Client: The target is a bacterial Knr4/Smi1-like domain-containing protein.

Target sequence: MKIEHLEERVNDYRNSIKTVVDKRMLWKNKTKDILLKTLQGIVQQYDIGWKVQELSWIHNNEAINITFDSFPQELIDCTNLIPAYQFLPGGALIFSQSYNGDIYVFMLFPEIENKPQENSMIELGVYAPESITQKFIIEKVDEFLKEIIKWEVPSLKNKVGY

Starting minibinder: MNLFKIFQPNGAPLTPNLLRQALVLIFAFVKDEDELEEFLEDLKEYAEENGFDDEEFKKALKRVKEEFKKKFRRRRRR

A model of the two together, with the target as the first chain:
Amino acid sequence: MKIEHLEERVNDYRNSIKTVVDKRMLWKNKTKDILLKTLQGIVQQYDIGWKVQELSWIHNNEAINITFDSFPQELIDCTNLIPAYQFLPGGALIFSQSYNGDIYVFMLFPEIENKPQENSMIELGVYAPESITQKFIIEKVDEFLKEIIKWEVPSLKNKVGY
Amino acid sequence: MNLFKIFQPNGAPLTPNLLRQALVLIFAFVKDEDELEEFLEDLKEYAEENGFDDEEFKKALKRVKEEFKKKFRRRRRR
Repeated sequence: MKIEHLEERVNDYRNSIKTVVDKRMLWKNKTKDILLKTLQGIVQQYDIGWKVQELSWIHNNEAINITFDSFPQELIDCTNLIPAYQFLPGGALIFSQSYNGDIYVFMLFPEIENKPQENSMIELGVYAPESITQKFIIEKVDEFLKEIIKWEVPSLKNKVGY
Repeated sequence: MNLFKIFQPNGAPLTPNLLRQALVLIFAFVKDEDELEEFLEDLKEYAEENGFDDEEFKKALKRVKEEFKKKFRRRRRR
């Protein structure tokens, strides 16, 4: 009696469990350190008011972020045009473990006080831990900065009052 | 208790930006409605311990809920 298709499914199940375990162990043994070193190196090289934090959240999942506490004062001063749009809180880029061992990457836009934003976050993707290399992290930081500088002051109809 | 800790920043206080990050992670990964309510209640208590009032927490929660509602609408519409 041949049950080869069931044996294949059982082996698929075993392999799926091993894959999740290996991904979570890879985070612990390697990926977290690559994230910390790369992001801290970026913050050290570019002192623009951001910092790196380690986070623990639900069921001992961990995350690493690069985040602004508030919008840098010198940028606010330079624009002079944003007293009604002061950024508080600032933006953030987050790399988080997920339950299946993949890394969930998302960003938050800076919030402008008293201005509703159409979108306050972007999901950048879900990636295997081995994909999280120094180059990948730098590209995600670049993408994060490109997104948060795309913001614009809502267009006013200049013919009304000004 | 450690079971109720959502974030452990190294000595840094809970900020509005971290609160948003915690809320996104909860909504992204907690699918059971009862468990979701428990984590939101725990996060609310943690936020209150860190100086957030009810209005600040409700505002952050509402914004994250709205973001996840938009995602559900887009996926259902194709």

Consultant: All structures and outcomes here are computed predictions, not measurements.

Client: Round one changes the binder with F7→H and K70→R. What happens?

Consultant: F7 grazes the target's L55 and S56, and K70 hydrogen-bonds to its E118 backbone. The prediction hardly moves, so the starting design remains the current lead. H7 bonds backbone to backbone with target E54, while R70 only brushes Q117 and E118.

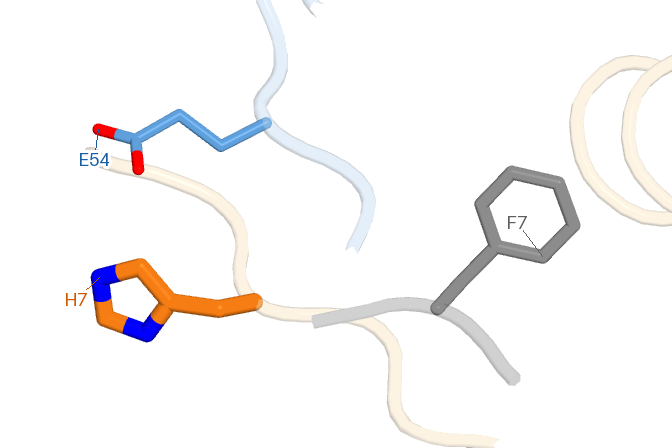
F7→H beside target E54, with the old binder overlaid on the new pose, the old side chain gray, the new orange and target residues blue. Only one of the repeated predictions is pictured each time, with dashes for its possible hydrogen bonds; the text follows the consensus of the predictions, so the two can differ.

Client: What about P16→M and A28→S, in the first helix?

Consultant: P16 skims target P89, and A28 rests on target Y104. The calculation has no preference. M16 packs against P89 and S28 adds a hydrogen bond to Y104, but binder L18 loses target Q53, perhaps offsetting them.

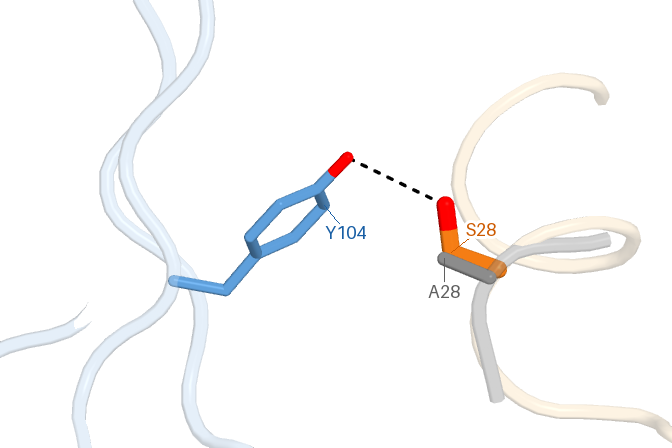
A28→S with target Y104.

Client: And F29→Q with K71→Y?

Consultant: F29 lies against target W57, S98, Y99 and Y104, and K71 forms a salt bridge with target E123. The pair is predicted to destabilize the complex. Q29 hydrogen-bonds to S96 and the Q97 backbone but leaves S98 and Y99. Y71 meets target M121 and trades the salt bridge for a hydrogen bond. Either change could be responsible.

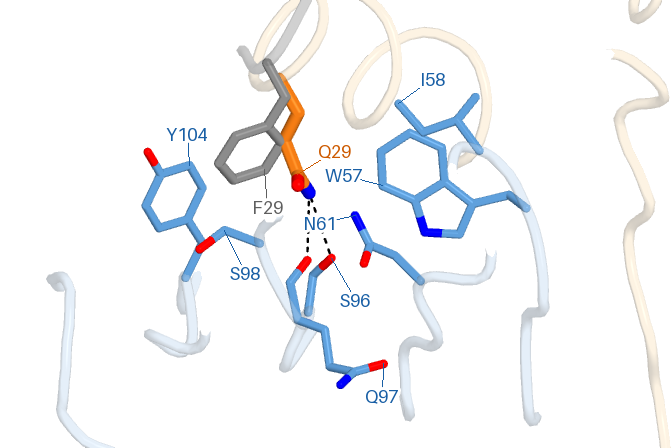
F29→Q among target W57, S96, Q97, S98 and Y104.

Client: How do F57→Y and E67→D fare?

Consultant: Binder F57 has no lasting target contact, while E67 lies along target N119, S120 and M121, hydrogen-bonding to S120. They come out level with the current lead. Y57 stays off the target, and the shorter D67 still reaches S120 and M121, which may suffice.

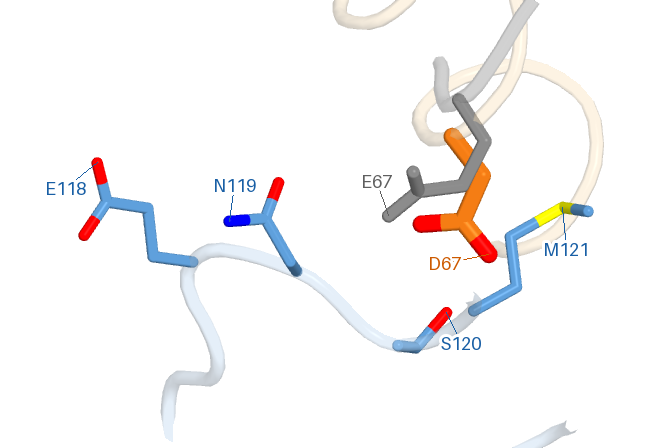
E67→D near target N119, S120 and M121.

Client: F39→Y and K44→R, in the second helix?

Consultant: F39 touches target I58, and K44 makes no regular contact. Predicted binding is essentially unchanged. Y39 keeps I58 and hydrogen-bonds to target H59, apparently to little benefit, while R44 stays clear.

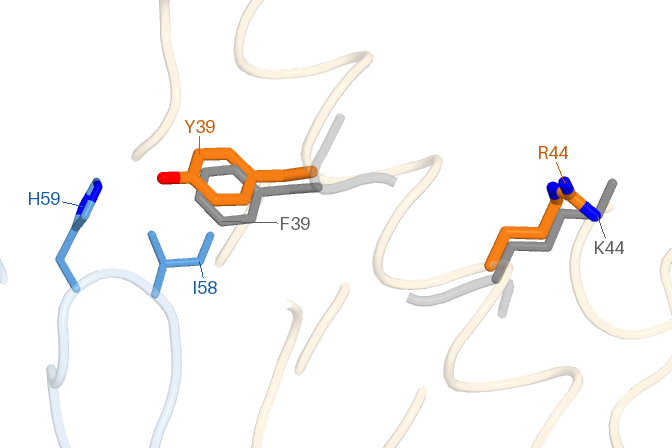
F39→Y and K44→R, with target I58 and H59.

Client: What if F29→L accompanies K70→R?

Consultant: F29 sits in the target's W57, S98, Y99 and Y104 patch, and K70 bonds to its E118 backbone. There is no appreciable predicted gain or loss. R70 preserves that bond and L29 keeps all but Y99, suggesting that an aromatic ring is optional here.

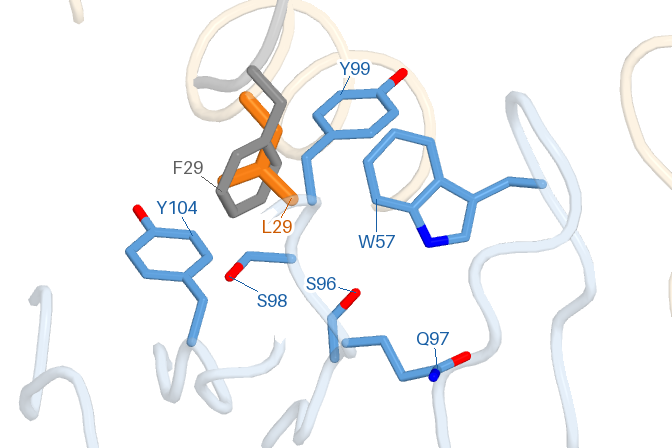
F29→L among target W57, S98, Y99 and Y104.

Client: Q21→V with F29→Y?

Consultant: Q21 hydrogen-bonds to target N65 and lies on I94, while F29 occupies that same patch. This comes out behind in the prediction. Y29 bonds to target S96 and loses Y99. V21 touches target L55 and I94 but cannot bond to N65, and binder N17 loses its bond to target T67. Disrupting this polar network is a plausible cause.

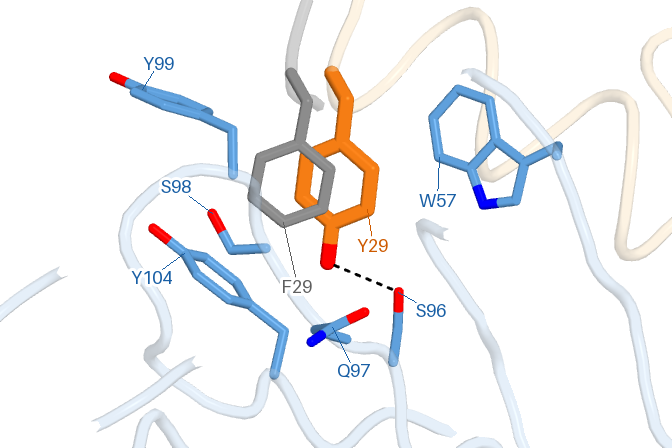
F29→Y among target W57, S96, S98 and Y104.

Client: L18→E and L25→I?

Consultant: L18 covers target Q53 and L55, and L25 nestles against target W57, Y104 and F106. The predicted loss is large, leaving no reliable pose. A charge beside L55 could be costly, as could isoleucine's branching among the aromatics, but the effects cannot be separated.

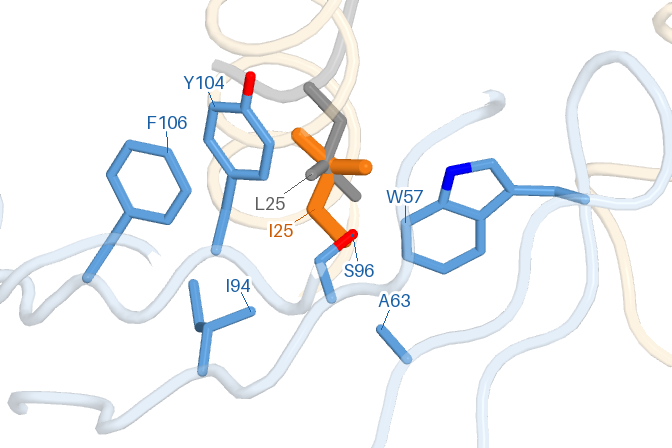
L25→I with target W57, Y104 and F106.

Client: Q21→R together with E67→Q?

Consultant: Q21 engages target N65 and I94, and E67 the stretch around target S120. The calculation strongly disfavors the pair and cannot place the binder with confidence. Arginine may be too long for glutamine's site, though E67 also loses its charge.

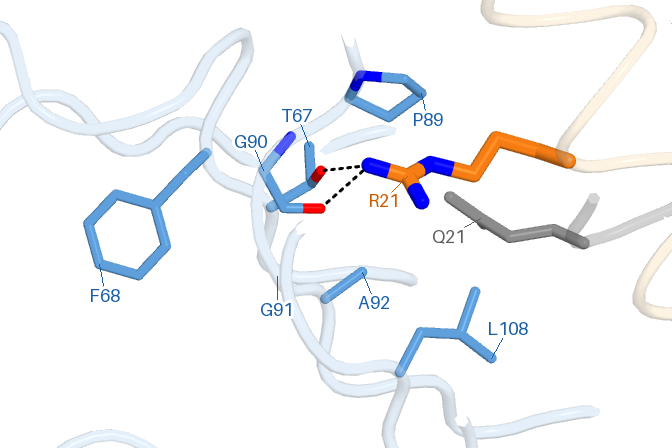
Q21→R near target T67, G90, A92 and L108.

Client: How about Q21→Y and L25→W?

Consultant: Q21 bonds to target N65, and L25 meets the target's W57, Y104 and F106. These changes are predicted to weaken binding sharply. No dependable pose emerges, possibly because bigger rings crowd the helix off the target's sheet.

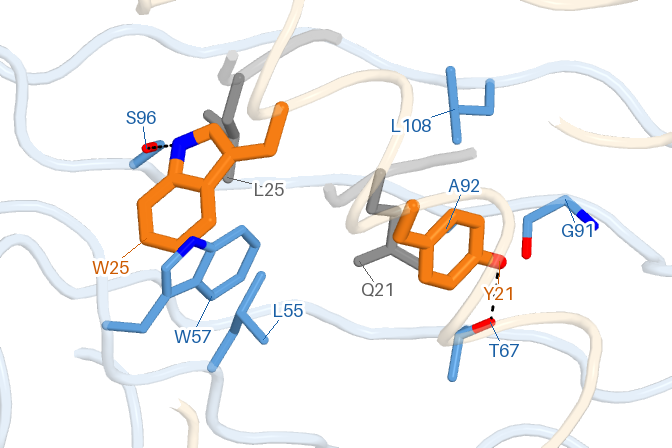
Q21→Y and L25→W near target L55, W57, T67 and L108.

Client: What do A22→F and F29→H do?

Consultant: A22 makes no consistent contact, while F29 lies in the patch beside target W57. They are predicted to stabilize the complex, and this becomes the current lead. F22 reaches target L55 and W57, plausibly burying more hydrophobic surface. H29 keeps phenylalanine's partners and bonds to target S96. Glutamine and tyrosine made that bond in losing designs, so it is no guarantee, and neither change earns sole credit.

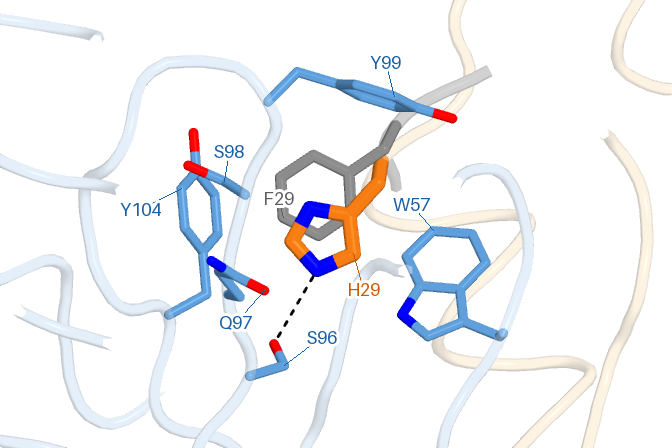
F29→H among target W57, S96, S98, Y99 and Y104.

Client: From that design, Q8→I and Q21→R?

Consultant: Q8 has no persistent contact, whereas Q21 now bonds to target N65 and T67 and lies on I94. The result is far behind in the prediction, with no trustworthy pose. Arginine at 21 has now accompanied heavy losses with different partner changes, making it the likelier cause.

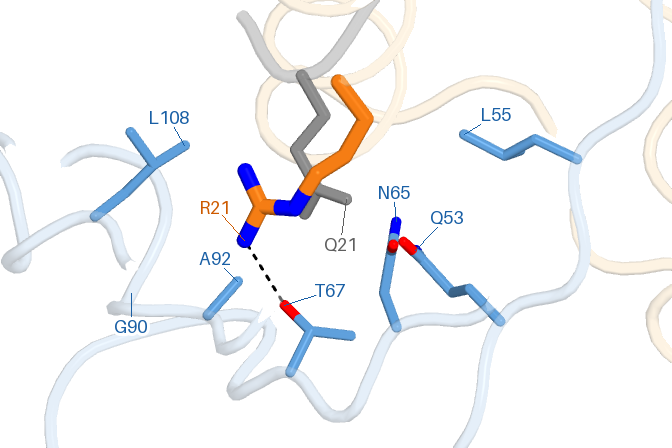
Q21→R near target N65, T67, A92 and L108.

Client: L3→I and R20→E?

Consultant: L3 grazes target I58. R20 bonds to the target's G90 and F109 backbones, lies on L108 and forms a salt bridge with E111. This is a large predicted loss. I3 packs against I58, but E20 merely skims P89 and L108. Reversing the charge probably does the damage, removing those bonds and putting an acid near E111.

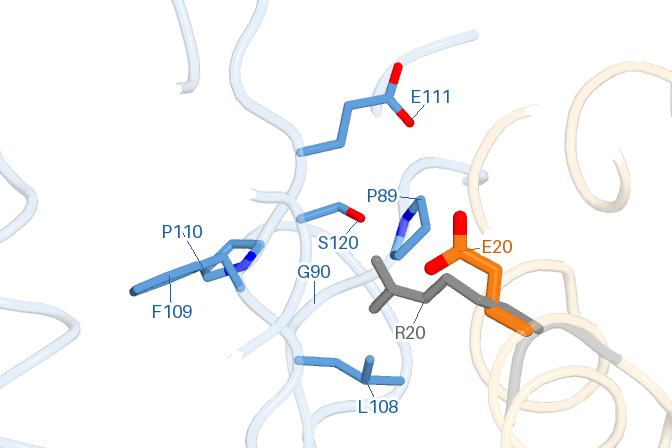
R20→E with target G90, L108, F109 and E111.

Client: Q21→W plus F68→K?

Consultant: Q21 bonds to target N65 and T67, and binder F68 leans on target M121. The pair is predicted to destabilize the complex severely, and the pose is uncertain. Tryptophan likely neither fits nor reproduces glutamine's bonds, while lysine is a poorer partner for methionine.

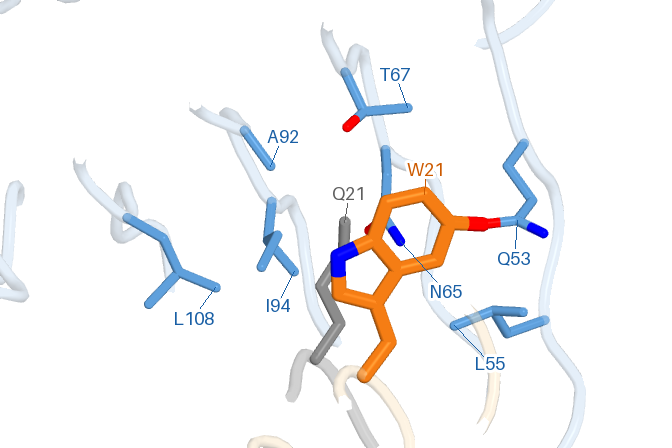
Q21→W near target N65, T67 and I94.

Client: L3→E and K70→Y?

Consultant: L3 lightly touches target I58, and K70 bonds to the target's Q117 and E118 backbones. The prediction is a near tie, so the current lead stands. E3 brushes target S56 and W57, and Y70 loses contact, suggesting that lysine's bonds are dispensable.

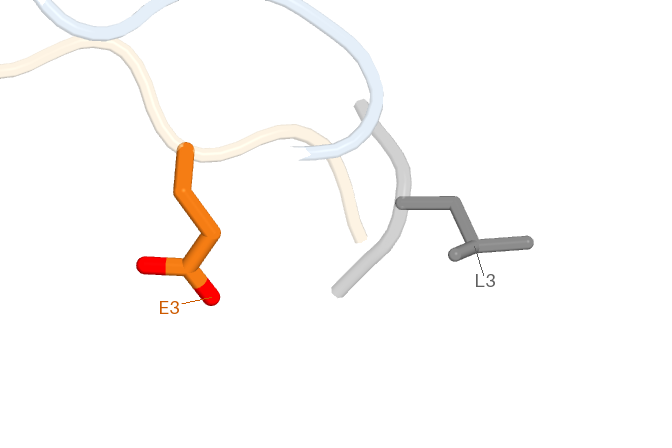
L3→E, with the old binder overlaid on the new pose and no target residue close enough to draw.

Client: F4→M with A12→I?

Consultant: F4 rests on target I58, and A12 just reaches target Q53. The calculation disfavors them. I12 packs against Q53, but M4 loses its hold and binder I26 leaves target W57. Reduced hydrophobic cover around W57 and I58 may explain it.

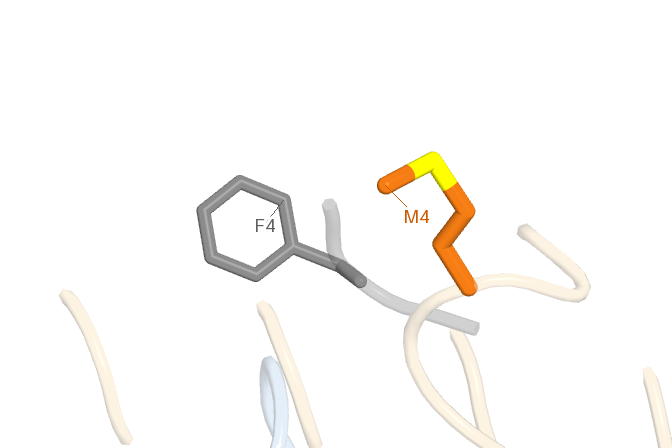
F4→M, with the old binder overlaid on the new pose and no target residue near enough to show.

Client: F27→Y and A28→V?

Consultant: Neither residue steadily touches the target in the current lead. The pair comes out ahead in the prediction and is carried forward. Y27 stays off the target, while V28 packs against target Y104. Valine may fill that space better than alanine or serine, although an indirect effect of Y27 remains possible.

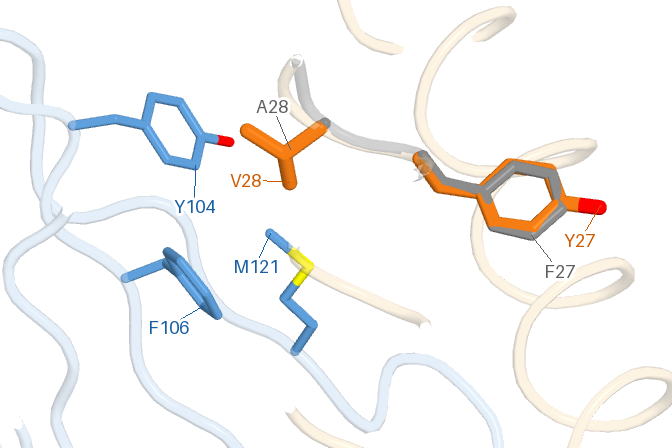
A28→V and F27→Y, with target Y104, F106 and M121.

Client: K5→S and F7→K, in the binder's strand?

Consultant: K5 pairs backbone to backbone with target S56, and F7 does so with target E54, also lying against it. The changes are predicted to strengthen binding and join the current lead. Both backbone pairings persist, K7 adds a salt bridge to target E62, and binder Q8 now pairs with E54. A positive charge probably suits this acidic edge, though S5 may contribute.

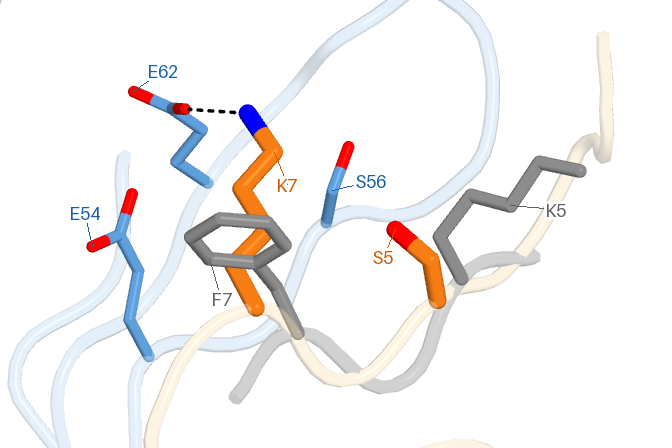
F7→K and K5→S with target E54, S56 and E62.

Client: P16→L and L36→F?

Consultant: P16 now sits against target P89, and L36 has no stable contact. This is a predicted loss. L16 still touches P89 and F36 stays away, while binder H29 loses its bond to the target's Q97 backbone and V30 leaves W57. Methionine at 16 was tolerated earlier, and the local contacts offer no clear explanation.

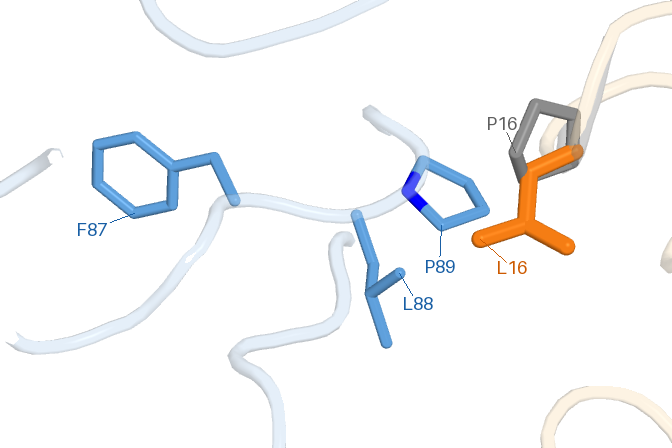
P16→L near target F87, L88 and P89.

Client: Which design is best overall?

Consultant: The one carrying K5→S, F7→K, A22→F, F27→Y, A28→V and F29→H. It is strongly favored over the start by the calculation, with a confidently modelled interface.

Final sequence: MNLFSIKQPNGAPLTPNLLRQFLVLIYVHVKDEDELEEFLEDLKEYAEENGFDDEEFKKALKRVKEEFKKKFRRRRRR

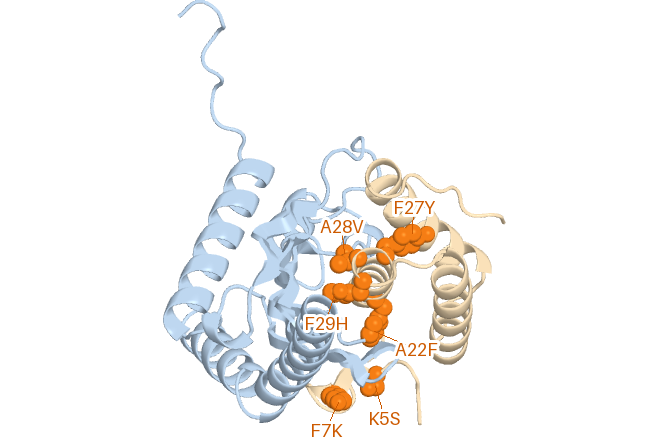
The whole final complex, with the target pale blue, the binder pale orange and side chains that differ from the start as orange spheres.

Client: So what does this target want from a binder?

Consultant: The predictions favor a first helix with a polar end and a largely hydrophobic remainder. At the polar end, binder N17 and Q21 bond around target N65 and T67, and R20 pairs with target E111. Further along, binder F22, V24, L25 and V28 cover the target's L55, W57, Y104, F106 and L108, with H29 offering both packing and hydrogen bonding.

They also favor a strand paired with target E54 and S56, with lysine at binder position 7 near target E62 and phenylalanine at 4 against target I58. The third helix adds R63, E67, F68 and K71, meeting the target's E111, S120, M121 and E123 respectively, while binder position 70 appears tolerant.

The predictions argue against replacing Q21, especially with anything bulky, and against an acid at 20. They also caution against charging 18 or reshaping L25, though all these changes came in pairs. An extra hydrogen bond, as with S28 or Y39, need not bring a predicted gain.